Researcher: The target is the minor tail protein from Pegunavirus: MSGSGSTDMHRASSVELYGGPLDGERRVVPDTQHELTVWTPICPLPGEKPGLYRSQPHKYVRQRDEPWLFSYVTDQAASR

The starting antibody Fv is: VH: QVQLQESGPGLVKPSETLSLTCTVSGFSVSLRDWHWVRQAPGKGLEWLGVIEKRGTTYYNTPFTSRLTISVDTSKNQFSLKLSSVTAADTAVYYCARSFALVLLHWGQGTLVTVSS VL: EIVLTQSPDFQSVTPKEKVTITCRASQSVGSSLHWYQQKPDQSPKLLIKHASYLVSGIPSRFSGSGSGTDFTLTINSLEAEDAATYYCQQSESDPYTFGQGTKLEIK

The predicted pose of the binder on its target:
């Protein structure tokens, strides 16, 4: 069997989303992943056809000194 | 600073309901997740359950039919009810706040004895 | 549920010596493994969070290491006040679980 390096599995851990619309939600995220984008629906504009869905992105970025946290981009100082 | 304080009866009769309240000071109960943990005399720590900030509850498997955790935002409190108690439920009960997957702040604990 | 098994259950230790306590998880918990100290008649006190991060105010003689299933708490130069029971705890999945505890005494 060739070296163990070729069979190493990508590690993933639970992280918590901090701030923004998904504050307090948890995700299992690969340890090498530093960004997470979550899309949520928004109400149709007046005059838009029924059934047309629009969504908006919410970007979270892994905190450097606290890698178990992903902070909302445009961080509003949420109470810890 | 954040403080948690358990309160409730120290003695409960078998088959009755154990009811405890945790009063939170210096922090809003609506902002984080809140846990109950217990420790039988001379034994280890046992996680009972959590109520998340959005109201979802998760209970440890042996307690799913007997345990209720709830929040009263107007009093800044959260509570535990454990029904049909036996002597095996005699323990020190702790309330705790979590943040970022960690139980950071703990109450001082309150002993509840289940005895006839 | 994830079972955490600590080793040893009990250890009597000479001051100034190095102490090592292990915690093994029945399945991977990533880095969501935390260490608590509990002295008699007191609440548990968080020492190490997320496997290796020392909590503010905790003496630097305490350190943690590991990931996945195997974790270690180290006290590099034991002090008399470190006599206590130590617990590991995982928060990777519900239900949260604790190890059975490791009691340290001073010789």
């Amino acid at each position: 069997m060739s070296g163990s390096g070729s069979t190493d599995m990508h590690r993933a851990s639970s992280v918590e989303l901090y701030g923004g619309p998904l504050d307090g939600e948890r995700r299992v995220v690969p340890d090498t992943q530093h960004e997470l984008t979550v899309w949520t629906p928004i109400c149709p504009l007046p005059g838009e056809k029924p059934g047309l869905y629009r969504s908006q992105p919410h970007k979270y970025v892994r905190q450097r000194d606290e890698p178990w946290l992903f902070s909302y981009v445009t961080d509003q100082a949420a109470s810890r | 600073q954040v403080q948690l304080q358990e309160s409730g009866p120290g003695l409960v009769k078998p088959s009755e309901t154990l009811s405890l309240t945790c009063t939170v000071s210096g922090f809003s109960v609506s902002l984080r997740d809140w846990h109950w943990v217990r420790q039988a005399p001379g034994k280890g720590l046992e996680w009972l359950g959590v109520i998340e900030k959005r109201g979802t509850t998760y209970y440890n498997t042996p307690f799913t039919s007997r345990l209720t955790i709830s929040v009263d935002t107007s009093k800044n409190q959260f509570s535990l009810k454990l029904s049909s108690v036996t002597a095996a439920d005699t323990a020190v009960y702790y309330c705790a706040r979590s943040f970022a997957l960690v139980l950071l702040h703990w109450g001082q604990g309150t002993l509840v004895t289940v005895s006839s | 549920e994830i079972v955490l098994t600590q080793s040893p259950d009990f250890q009597s230790v000479t001051p100034k010596e190095k102490v090592t306590i292990t915690c093994r998880a029945s399945q991977s918990v990533g880095s969501s493994l935390h260490w608590y100290q509990q002295k008699p008649d007191q609440s548990p006190k968080l020492l190490i969070k997320h496997a290796s991060y020392l909590v503010s105010g905790i003496p630097s003689r305490f350190s943690g290491s590991g990931s996945g299933t195997d974790f270690t708490l180290t006290i590099n130069s034991l002090e008399a006040e470190d006599a206590a029971t130590y617990y590991c705890q995982q928060s990777e999945s519900d239900p949260y679980t604790f190890g059975q505890g490791t009691k340290l005494e001073i010789k």

Where do they meet?

Modeller: VH covers target strand residues Ser14, Glu16, Tyr18, Arg26 and Leu69, along with loop residues including Asp23 and Arg80. VL lies against target Pro67 and Trp68 and also reaches Arg26. All structures and binding outcomes here are computed, with no experiment behind them. Numbering is sequential along each chain; binder residues are marked VH or VL, and unmarked residues are the target's.

Researcher: What does VH L101P do in CDR-H3?

Modeller: Computed binding goes down sharply. VH Leu101 rests against Ser14 and Arg26, and with proline no reliable bound arrangement emerges. Proline probably sacrifices that packing while constraining the loop's backbone.

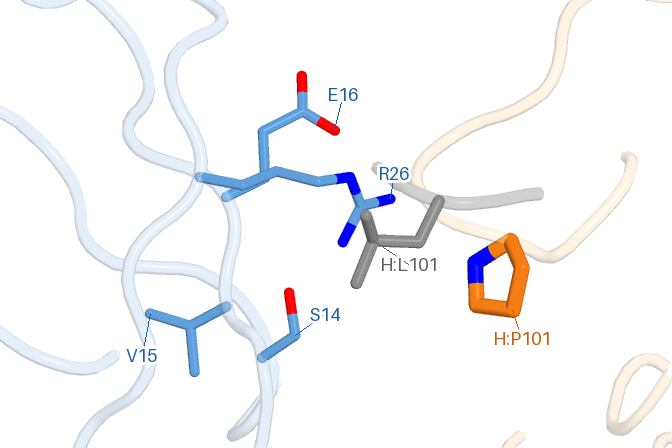
VH L101P near Ser14, Val15, Glu16 and Arg26, with the old side chain gray, the new one orange and target residues blue. Here and below, any dashes link polar atoms that lie close in one sampled model; the text counts only contacts that most of the models share.

Researcher: And next door, VH A100M?

Modeller: It is predicted to be harmful. VH Ala100 hydrogen-bonds through its backbone to Glu16 and touches Leu69. The variant's placement is uncertain, but methionine may be too long for such a close approach.

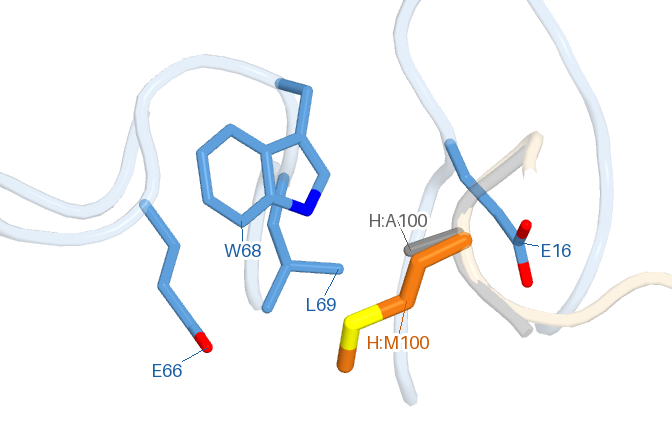
VH A100M with target Glu16, Glu66, Trp68 and Leu69.

Researcher: What about VH R32W in CDR-H1?

Modeller: That is a poorer predicted binder. VH Arg32 forms a salt bridge with Asp23 and a hydrogen bond to the Ser79 backbone. Tryptophan cannot supply the charge, a plausible cause, though its own contacts are unresolved.

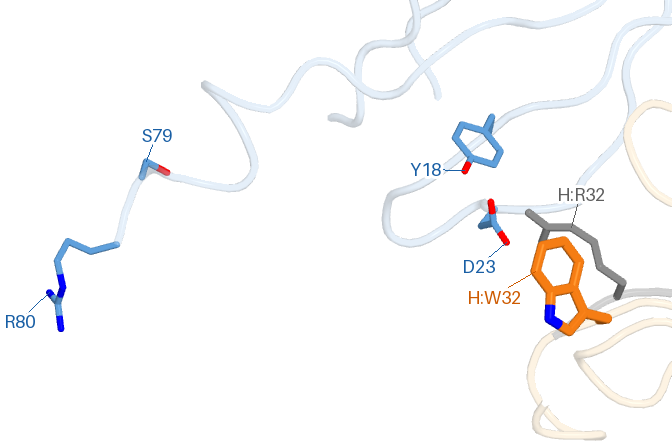
VH R32W with target Tyr18, Asp23, Ser79 and Arg80.

Researcher: How does VH A100K fare?

Modeller: It is predicted to bind more weakly. Lysine could in principle pair with Glu16, but no dependable complex appears. As with methionine, its length may disturb alanine's backbone bond and fit against Leu69.

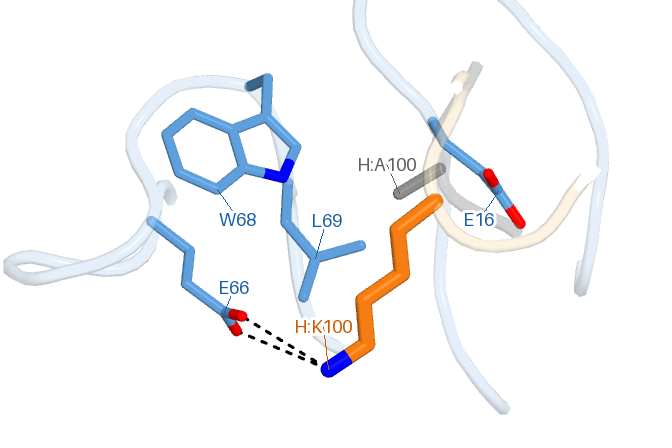
VH A100K with target Glu16, Glu66, Trp68 and Leu69.

Researcher: What happens with VH F99Y in the same loop?

Modeller: Computed binding goes down. VH Phe99 nestles among Tyr18, Leu69 and Arg80. Tyrosine adds only a hydroxyl, yet the binding geometry becomes uncertain, suggesting little room or no polar partner at the ring's tip.

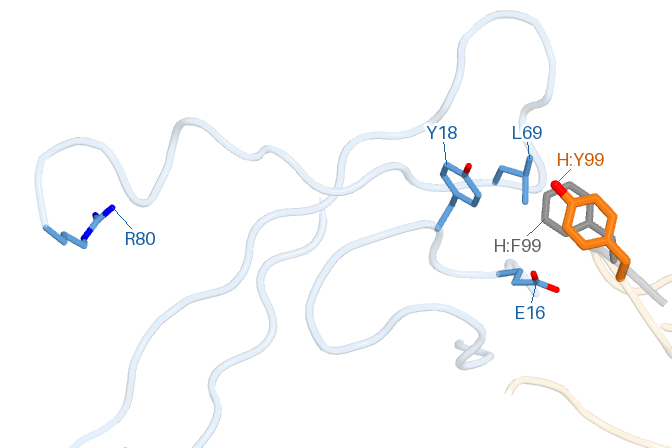
VH F99Y with target Glu16, Tyr18, Leu69 and Arg80.

Researcher: And VH R54G in CDR-H2?

Modeller: The edit is predicted to be harmful. VH Arg54 hydrogen-bonds to the backbones of Pro21 and Asp23 and leans on Glu25. The variant cannot be placed reliably, but glycine has no side chain to replace those contacts and may loosen the loop.

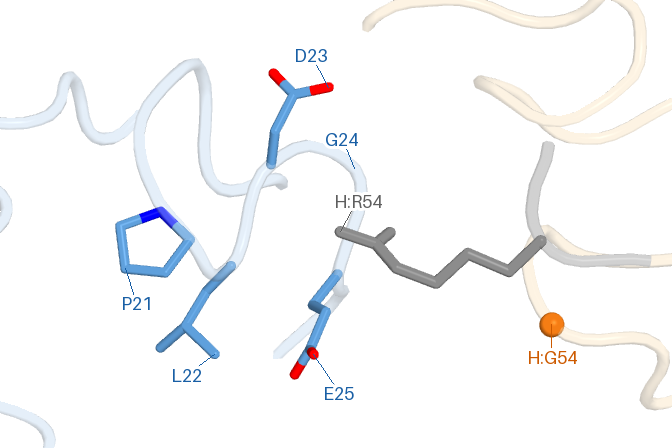
VH R54G with the target stretch from Pro21 to Glu25.

Researcher: What does VH L101I give?

Modeller: It gives a poorer predicted binder, though the loss is smaller than with proline. The new contacts are unclear. Isoleucine is similarly hydrophobic but branches nearer the backbone, so packing against Ser14 and Arg26 seems to depend on leucine's shape.

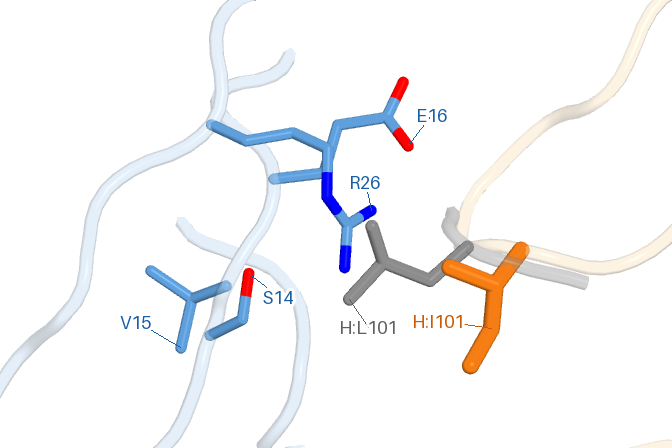
VH L101I with target Ser14, Val15, Glu16 and Arg26.

Researcher: How about VH R32D?

Modeller: Computed binding falls. An acid replaces the arginine that paired with Asp23, and no convincing complex results. Repulsion may contribute, but tryptophan also does worse here, so losing arginine's contacts is the simpler explanation.

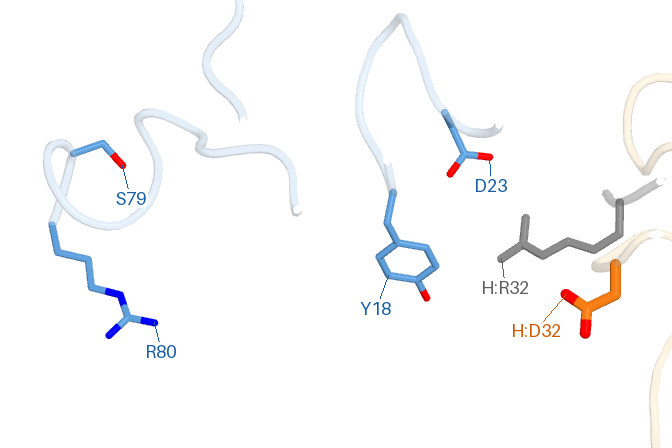
VH R32D with target Tyr18, Asp23, Ser79 and Arg80.

Researcher: And its neighbour, VH D33R?

Modeller: This variant is predicted to bind more tightly and becomes the best design so far, so the edit carries forward. VH Asp33 forms a salt bridge with Arg26, whereas VH Arg33 packs against it despite their like charges. Arginines can stack, but these contacts do not readily explain the gain.

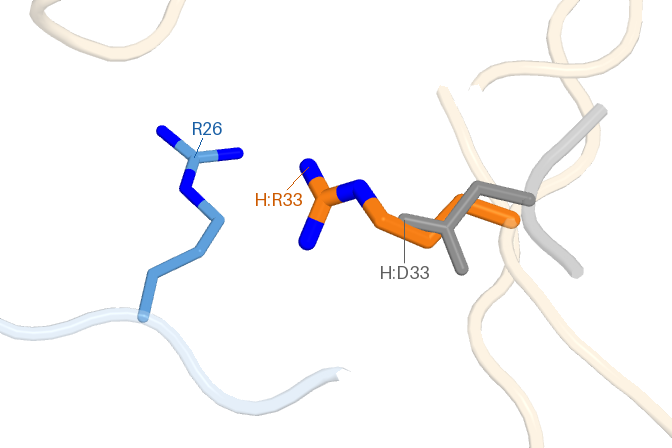
VH D33R with target Arg26.

Researcher: On that background, what does VL D94E do?

Modeller: It is predicted to be harmless, without a gain, and is not kept. Either acid in this CDR-L3 position pairs with Arg26, so the extra length seems tolerated. Elsewhere, contacts shift: VH Arg33 gains a bond to the Gly24 backbone, while VH Arg32 loses its bond to Ser79.

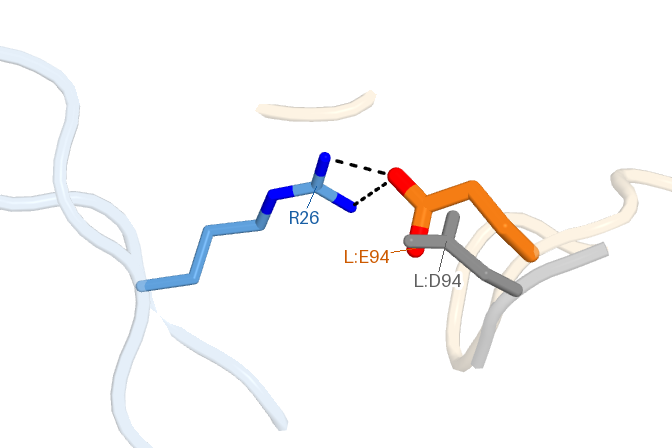
VL D94E with target Arg26.

Researcher: What about VH F99Q?

Modeller: It is predicted to bind more weakly than the best design so far. The ring's packing against Tyr18, Leu69 and Arg80 disappears, and glutamine only grazes Glu16. New salt bridges, from VH Arg32 to Glu16 and VL Lys49 to Glu66, apparently cannot compensate.

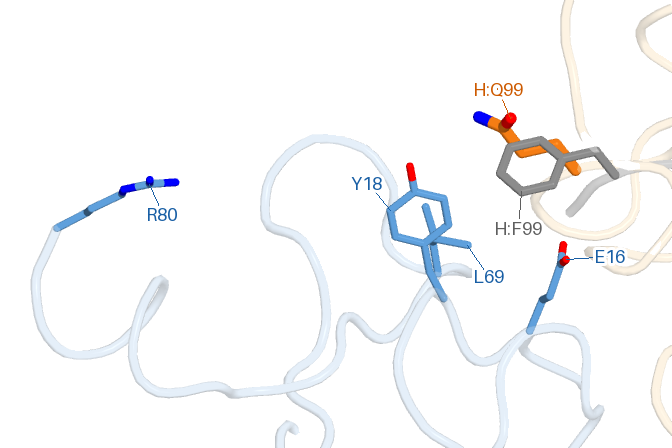
VH F99Q with target Glu16, Tyr18, Leu69 and Arg80.

Researcher: And VL S93G in CDR-L3?

Modeller: Computed binding is about level, so serine stays. Neither residue holds a lasting contact with the target. VH Arg33 picks up interactions with Glu16 and Gly24, without evident benefit.

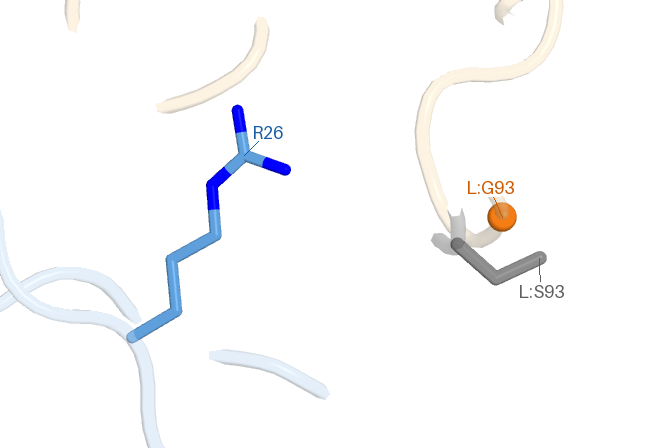
VL S93G with target Arg26.

Researcher: How does VL H50V in CDR-L2 fare?

Modeller: It is a far poorer predicted binder. VL His50 lies against Trp68, alongside VL Lys49 and VL Tyr53. With valine, the complex is poorly defined; a short, branched side chain probably cannot replace a flat ring against tryptophan.

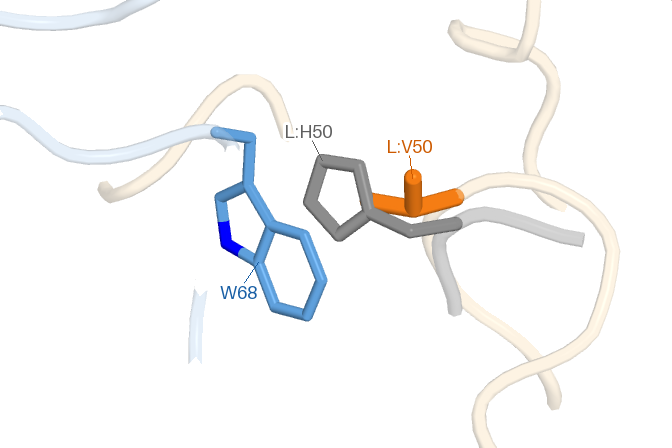
VL H50V with target Trp68.

Researcher: What happens with VH A100R?

Modeller: Computed binding drops steeply. Alanine's close contacts with Glu16 and Leu69 give way to no trustworthy arrangement. Methionine, lysine and arginine all do worse, which points to limited space.

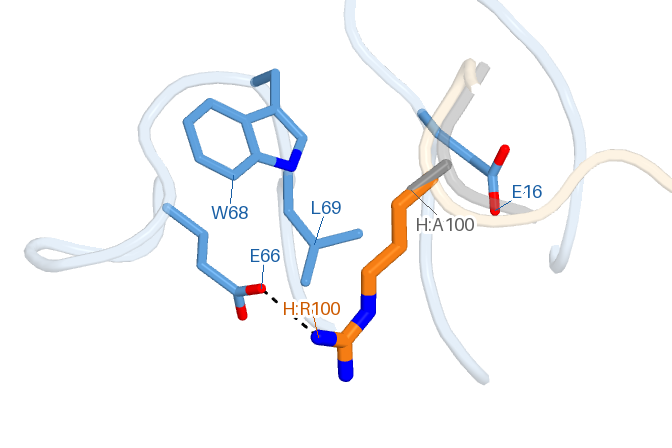
VH A100R with target Glu16, Glu66, Trp68 and Leu69.

Researcher: And VL S93F?

Modeller: It is predicted to be neutral and is left out. Like serine, phenylalanine finds no stable target partner, while VH Arg33 gains the same contacts as in the glycine variant. Size seems to matter little here.

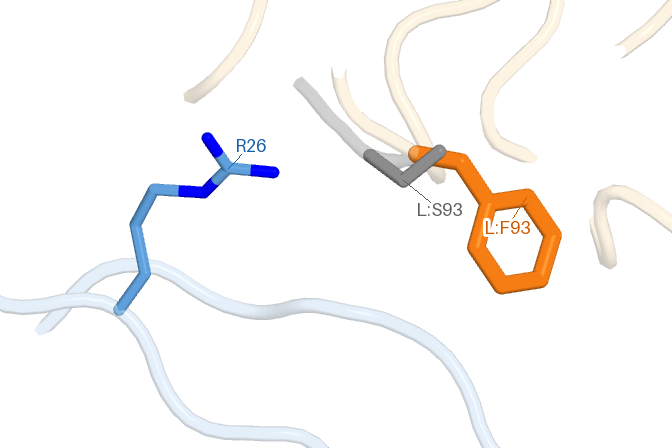
VL S93F with target Arg26.

Researcher: What does the adjacent VL E92F do?

Modeller: It is predicted to be helpful and joins VH D33R in the best design so far. VL Glu92 hydrogen-bonds with Ser14, whereas phenylalanine settles against Ser13 and Val28. Covering that strand surface may be worth more than polar bonds that compete with water. Both VH Arg32 and VH Arg33 also gain salt bridges to Glu16, and the latter bonds to the Gly24 backbone, so the benefit may not be purely local.

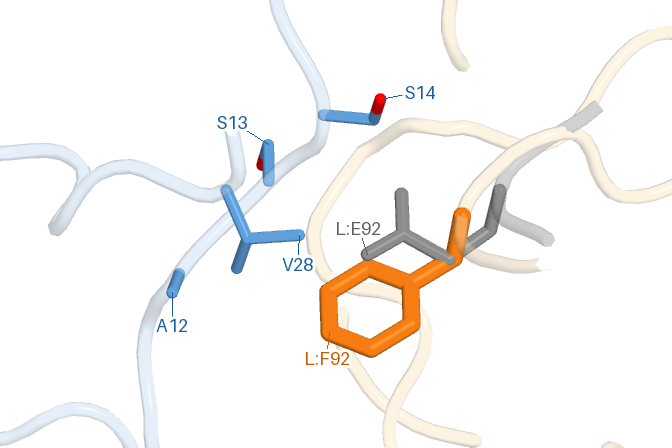
VL E92F with target Ala12, Ser13, Ser14 and Val28.

Researcher: From there, what about VH R33N?

Modeller: Computed binding is essentially unchanged, and arginine stays. Asparagine keeps the Gly24 backbone bond but gives up the Glu16 salt bridge and the like-charge contact with Arg26. VH Arg32 loses both salt bridges, while VH Leu101 and VL Ser32 gain hydrogen bonds to Glu16 and Ser14, respectively. The earlier gain may therefore owe more to removing aspartate than to adding arginine.

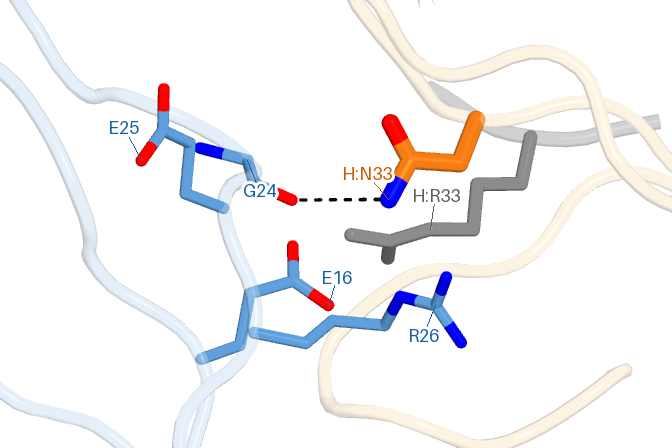
VH R33N with target Glu16, Gly24, Glu25 and Arg26.

Researcher: Which design is best overall?

Modeller: The one carrying VH D33R and VL E92F: VH: QVQLQESGPGLVKPSETLSLTCTVSGFSVSLRRWHWVRQAPGKGLEWLGVIEKRGTTYYNTPFTSRLTISVDTSKNQFSLKLSSVTAADTAVYYCARSFALVLLHWGQGTLVTVSS VL: EIVLTQSPDFQSVTPKEKVTITCRASQSVGSSLHWYQQKPDQSPKLLIKHASYLVSGIPSRFSGSGSGTDFTLTINSLEAEDAATYYCQQSFSDPYTFGQGTKLEIK

It is a far better predicted binder than the start, with moderate confidence in its modelled interface.

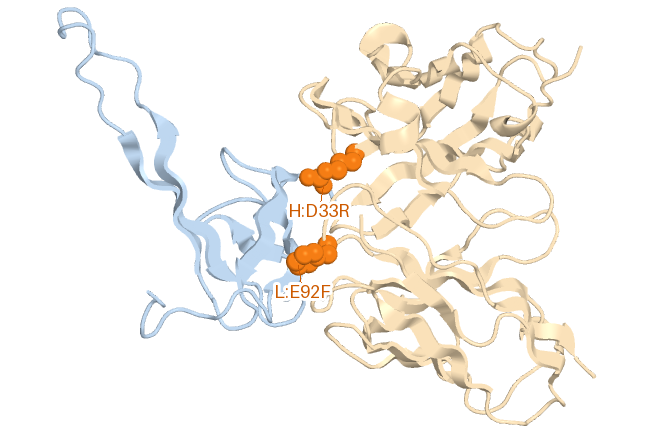
The whole final complex, target pale blue and binder pale orange, with the VH D33R and VL E92F side chains as orange spheres.

Researcher: What does this target want from a binder?

Modeller: The predictions favor a closely fitted, nonpolar CDR-H3: VH Phe99 among Tyr18, Leu69 and Arg80, small VH Ala100 beside Glu16, and VH Leu101 against Ser14 and Arg26. They also favor rings on VL, with VL His50 against Trp68 and VL Phe92 over Ser13 and Val28. Around Asp23, they prefer the charge and hydrogen-bond donors of VH Arg32 and VH Arg54.

There is latitude at VH 33, where arginine and asparagine are comparable, at VL 94, where either acid pairs with Arg26, and at VL 93. The predictions argue against long side chains at VH 100, added polarity at VH 99, proline or isoleucine at VH 101, valine at VL 50, and giving up arginine at VH 32 or VH 54. They also disfavor aspartate at VH 33, despite its salt bridge to Arg26.